A binder for the hydrogenase maturation factor HypA must recognize a surface where a helix lies beside a β-strand, and where nonpolar side chains, charged groups and backbone amides sit close together. Water already satisfies the exposed polar groups, so a partner that covers them has to repay the cost of displacing it while also fitting the shape of the surface.

The target sequence is: MHELTITQNILDIVLKEAKAARANKVTRINLVIGELSGVVGDCVQFYFEFLKKGSAAEEATVNFTLVPAELRCRHCLASFNPRDSIWVCPDCGSASLEVVSGRDCYVESIEVEQ

The starting design, a minibinder of 65 residues, is: LPVEVLSAVLHPDGVASIVVEDGSDVIIFVARVRRPRERIIIPHNGYRIIADVVDGRVRARAEPA

All structures and binding outcomes described here come from computation, and none has been measured. Each mutant is made from the best design so far, called the current lead, and compared with it. The starting design is the first lead, and the modelling cannot place it on HypA with confidence.

The substitution I27M, in the binder's third strand, is predicted to destabilize the complex. Methionine keeps the position nonpolar but exchanges a β-branched side chain for a longer, more flexible one. Neither version has a reliable position on the target, so no particular contact explains the loss. Ile27 stays.

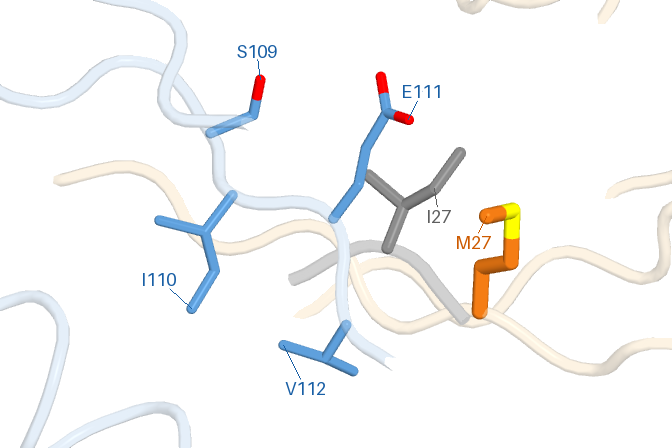
The I27M substitution, with the old side chain in gray, the new one in orange, and target residues Ser109, Ile110, Glu111 and Val112 in blue. The close-ups each come from a single predicted structure, whose polar contacts are dashed; the text goes by what most predictions agree on, which may be fewer bonds.

At the same position, I27L is predicted to be deleterious. Leucine is an isomer of isoleucine, with its branch one carbon farther from the backbone. The binding mode remains uncertain, but the result suggests that nonpolar bulk alone is insufficient here, and that shape or strand preference may matter.

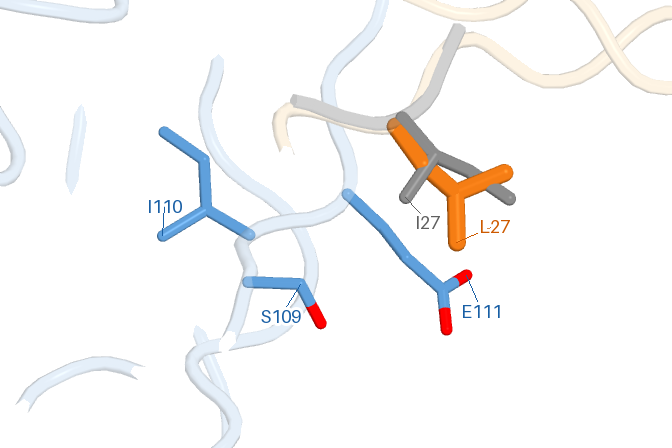
The I27L substitution beside target residues Ser109, Ile110 and Glu111.

For V30H, farther along the third strand, the predicted effect is negative. A small aliphatic group gives way to an imidazole ring, which can donate and accept hydrogen bonds but is mostly uncharged at neutral pH. No dependable interface appears with either residue, and the cause is unresolved.

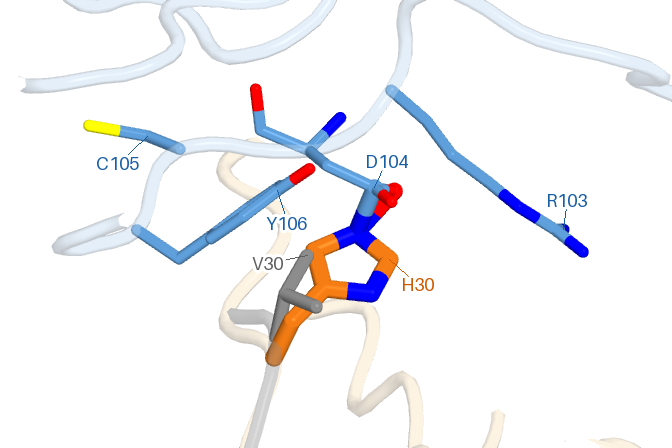
V30H with target residues Arg103, Asp104, Cys105 and Tyr106, the previous binder superimposed on the mutant's pose.

In the binder's first strand, H11N is predicted to destabilize the complex. Asparagine retains hydrogen-bonding groups in a smaller side chain without a ring. There are no trustworthy contacts to compare before and after, and the current lead keeps His11.

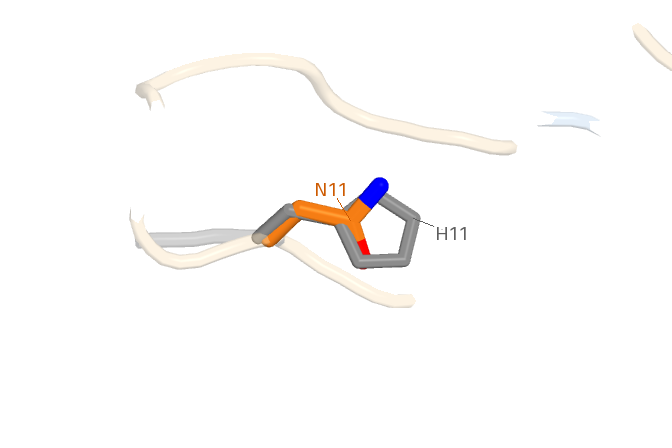
H11N with the previous binder overlaid on the mutant's pose and no target residue near enough to draw.

The third-strand mutant I28W is predicted to be deleterious. Tryptophan offers a large surface for burial, but its rigid indole needs a correspondingly large space. Poor accommodation of the ring is one possible reason, although the binder's placement is too doubtful to identify a clash.

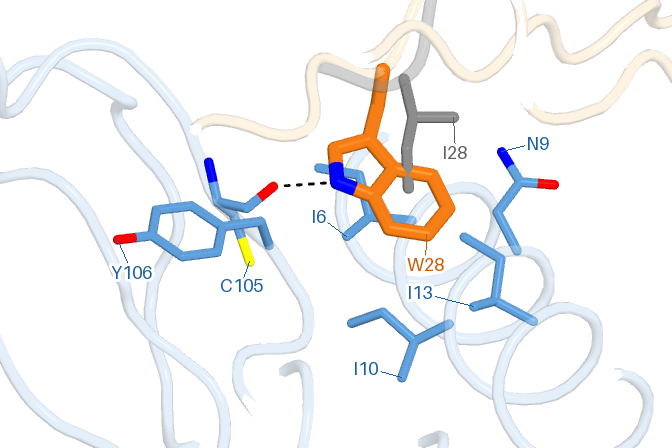
I28W among target residues Ile6, Asn9, Ile10, Ile13, Cys105 and Tyr106, with the previous binder superimposed.

The double substitution I27F/I28M has a negative predicted effect. It removes β-branching from adjacent positions whose side chains point to opposite faces of the binder's sheet. The mutant has no well-defined binding mode, and the loss cannot be divided between the substitutions. Both isoleucines are retained.

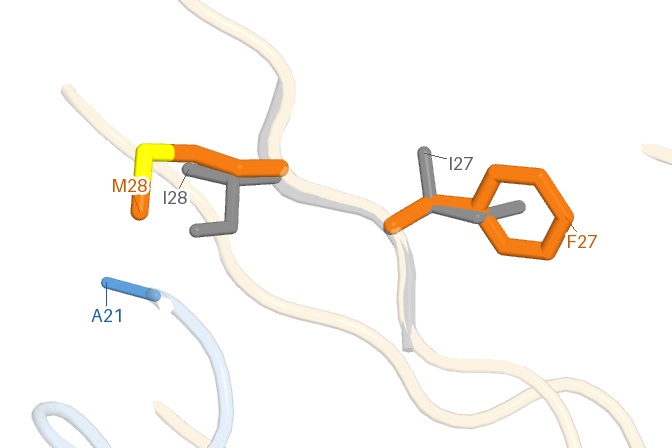
I27F/I28M near target Ala21, with the previous binder overlaid on the mutant's pose.

I28F is predicted to destabilize the complex. Phenylalanine is smaller than tryptophan, yet it too puts a flat ring in place of a compact aliphatic group. The two results hint that binder position 28 is poorly suited to aromatic residues, an inference that the uncertain structures cannot confirm.

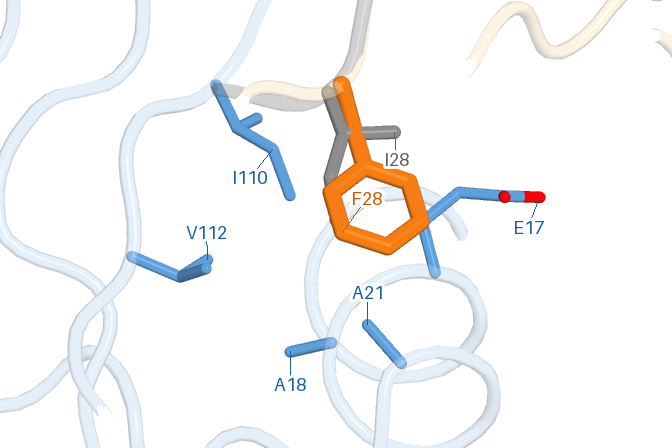
The I28F substitution with target residues Glu17, Ala18, Ala21, Ile110 and Val112.

At the next position in the strand, F29R is predicted to be deleterious. Arginine replaces a hydrophobic ring with a flexible, strongly hydrated cation, which is costly to bury without a well-placed partner. Whether that cost applies here is unclear, since neither design docks convincingly. Phe29 remains in the binder.

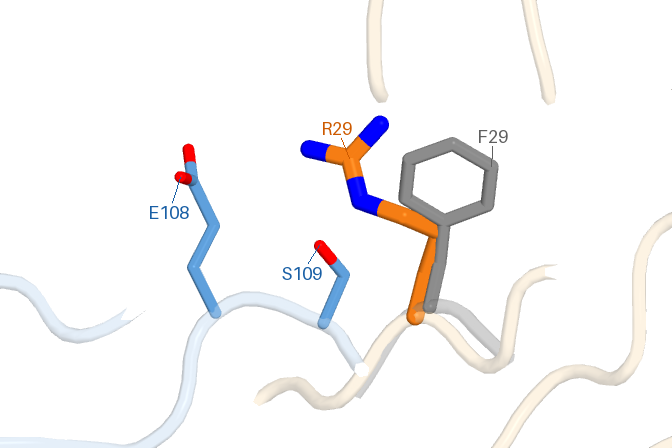
The F29R substitution beside target residues Glu108 and Ser109.

The predicted effect of V30A is negative. Trimming valine to a methyl group reduces the surface available for packing and lowers the residue's preference for a strand. The contacts are again unreliable, but simply making room at binder position 30 does not appear to help.

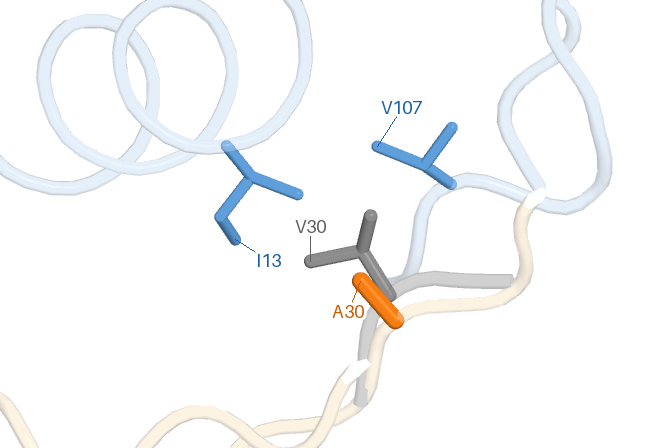
V30A with target residues Ile13 and Val107, the previous binder superimposed on the mutant's pose.

I28L is predicted to be deleterious. Size and hydrophobicity hardly change, so excess bulk cannot account for every loss at this binder position. All the replacements tried here lack isoleucine's β-branch, which suggests a role for its shape or strand preference, though no settled interface supports the idea.

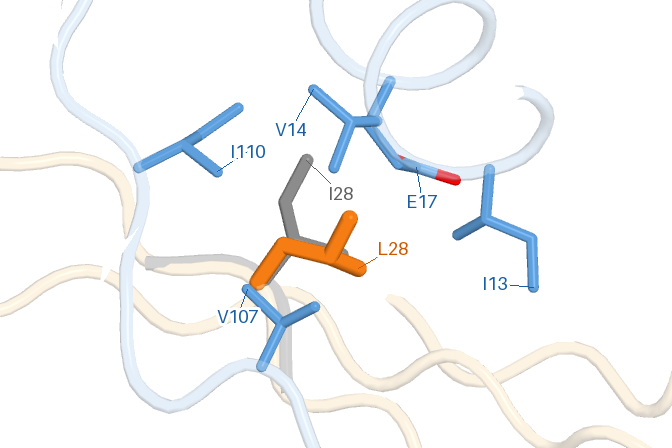
I28L among target residues Ile13, Val14, Glu17, Val107 and Ile110, with the previous binder overlaid.

The mutant I27P is predicted to destabilize the complex. Proline has no backbone amide hydrogen to donate, and its ring restricts the chain to angles that fit poorly within a regular strand. Distortion of the third strand may therefore add to the loss of isoleucine, but the binding geometry stays undetermined.

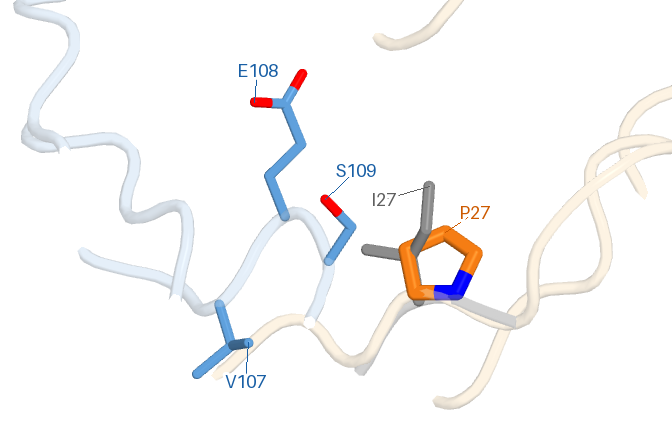
I27P beside target residues Val107, Glu108 and Ser109, with the previous binder superimposed.

For I27Q/F29M, the predicted effect is negative. These side chains share a face of the binder's third strand, which now loses both a branched hydrocarbon and an aromatic ring to more flexible groups. Neither substitution is tested alone, and no reliable contacts distinguish their effects.

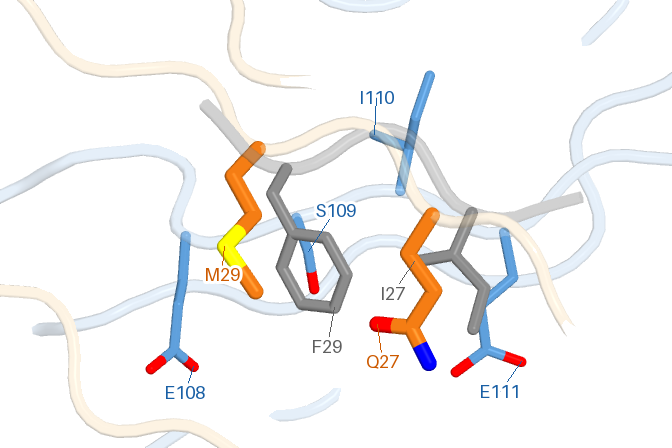
The I27Q/F29M substitutions with target residues Glu108, Ser109, Ile110 and Glu111.

In the binder's second strand, S17I is predicted to be roughly neutral. A small hydroxyl-bearing residue becomes a larger, nonpolar one that favors strands, yet the binder still finds no clear position on HypA. The substitution is not carried forward, and the starting design remains the current lead.

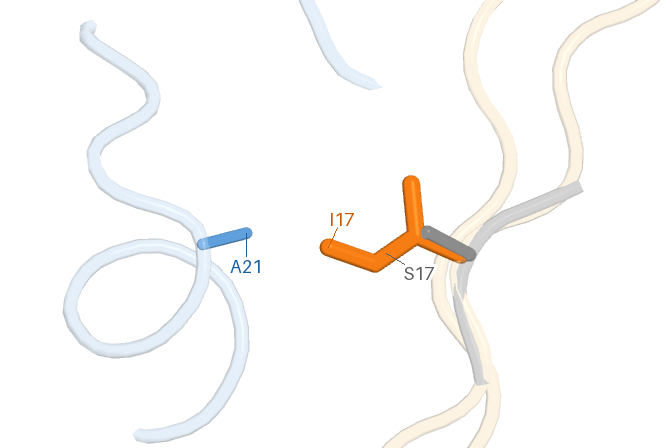
S17I near target Ala21, with the previous binder overlaid on the mutant's pose.

V30R is predicted to stabilize the complex greatly. With valine the binder has no assured placement, whereas with arginine a defined set of contacts appears. Binder Arg30 lies against Ile13 and Glu17 of the target helix and Val107 of the target strand, and it forms a salt bridge with Glu17. Its backbone also hydrogen bonds to the backbone of target Glu108.

Arginine seems to suit this mixed patch because its methylene chain can cover nonpolar surface while its guanidinium group reaches a carboxylate. Valine, alanine and histidine all lack that combination of length and dependable charge. The backbone bond needs no special side chain, so it probably reflects a strand now held in register. This mutant becomes the current lead.

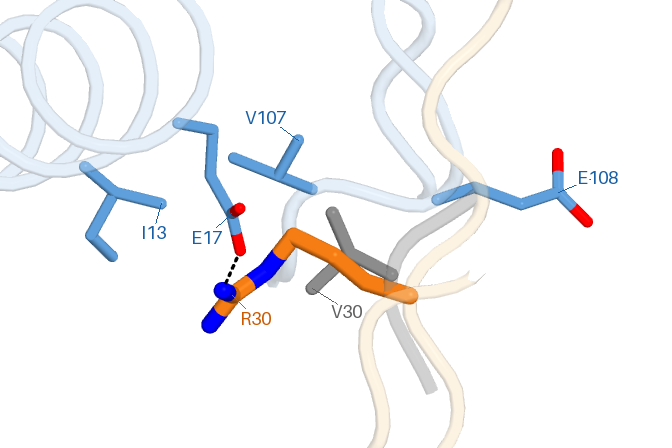
The V30R substitution with target residues Ile13, Glu17, Val107 and Glu108.

Added to that lead, E21R in the second strand is predicted to be beneficial. Binder Glu21 makes no persistent contact with HypA, and Arg21 only grazes Gln114 at the end of the target chain, too little to explain the gain. A longer-range effect is plausible, since the target strand carries Glu108 and Glu111, and reversing a negative charge on the binder could ease its approach. The current lead now carries both V30R and E21R.

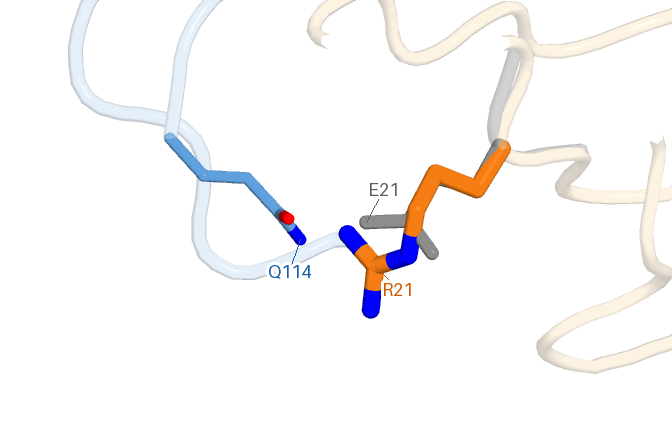
The E21R substitution with target residue Gln114.

For H11N/D25R, the predicted effect is positive. In the binder's third strand, Asp25 has no lasting contact with the target, while its replacement Arg25 forms a salt bridge with target Glu111. In the first strand, His11 hydrogen bonds to target Glu17, but Asn11 only brushes that residue. Binder Arg30, though not itself substituted, gains a hydrogen bond to the backbone of target Val107.

The new ion pair is a reasonable source of stabilization, and the smaller residue at position 11 may also let Arg30 settle differently. H11N alone is predicted to be deleterious in the starting design, but that design lacks Arg30 and a defined interface, so the comparison does not isolate its role here. The gain belongs to the pair, and both substitutions are kept.

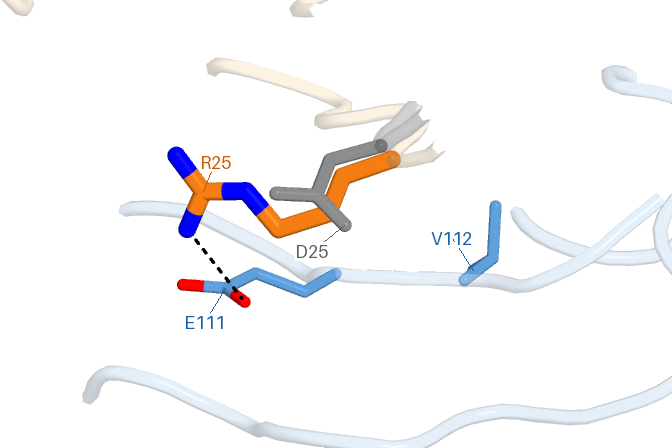
The D25R substitution with target residues Glu111 and Val112.

The best design overall is H11N/E21R/D25R/V30R. It is predicted to form a far more stable complex than the starting design, and its interface is modelled with confidence.

Its sequence is: LPVEVLSAVLNPDGVASIVVRDGSRVIIFRARVRRPRERIIIPHNGYRIIADVVDGRVRARAEPA

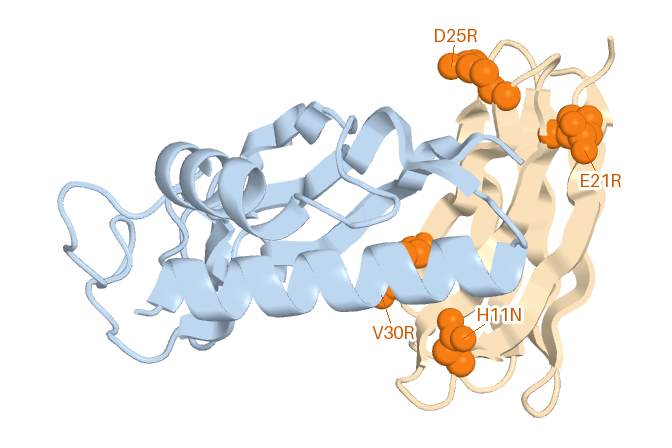
The whole final complex, with the target in pale blue, the binder in pale orange, and side chains that differ from the starting design as orange spheres.

The predictions favor a binder that pairs a strand with the exposed strand of HypA. Binder Val26, Ile28 and Arg30 make backbone hydrogen bonds with target Val112, Ile110 and Glu108, respectively, in an antiparallel register. On one face of this pairing, binder Ile28 rests against Glu17 and Ala21 of the target helix, Val19 meets target Ala21, and Val26 covers target Val112 and Gln114. On the other, binder Ile27 lies against target Glu111 and Phe29 against target Ser109. Binder Ser17 adds a hydrogen bond to target Glu17, although its importance is untested in this final setting.

The middle of the paired strand is best left with β-branched isoleucines at binder positions 27 and 28 and phenylalanine at 29. The predictions disfavor leucine, methionine, proline or aromatic rings in place of those isoleucines wherever they are tried, with the caution that these comparisons involve uncertain structures and, in some cases, paired substitutions. They also disfavor arginine at 29 and alanine or histidine at 30.

Positive charge is thus favored at particular places around this nonpolar center. The clearest preference is for arginine at binder position 30, where one side chain can both pack between the target's helix and strand and pair with its Glu17. The predictions also favor arginine over glutamate at binder position 21 and, together with Asn11, arginine over aspartate at position 25, within reach of target Glu111.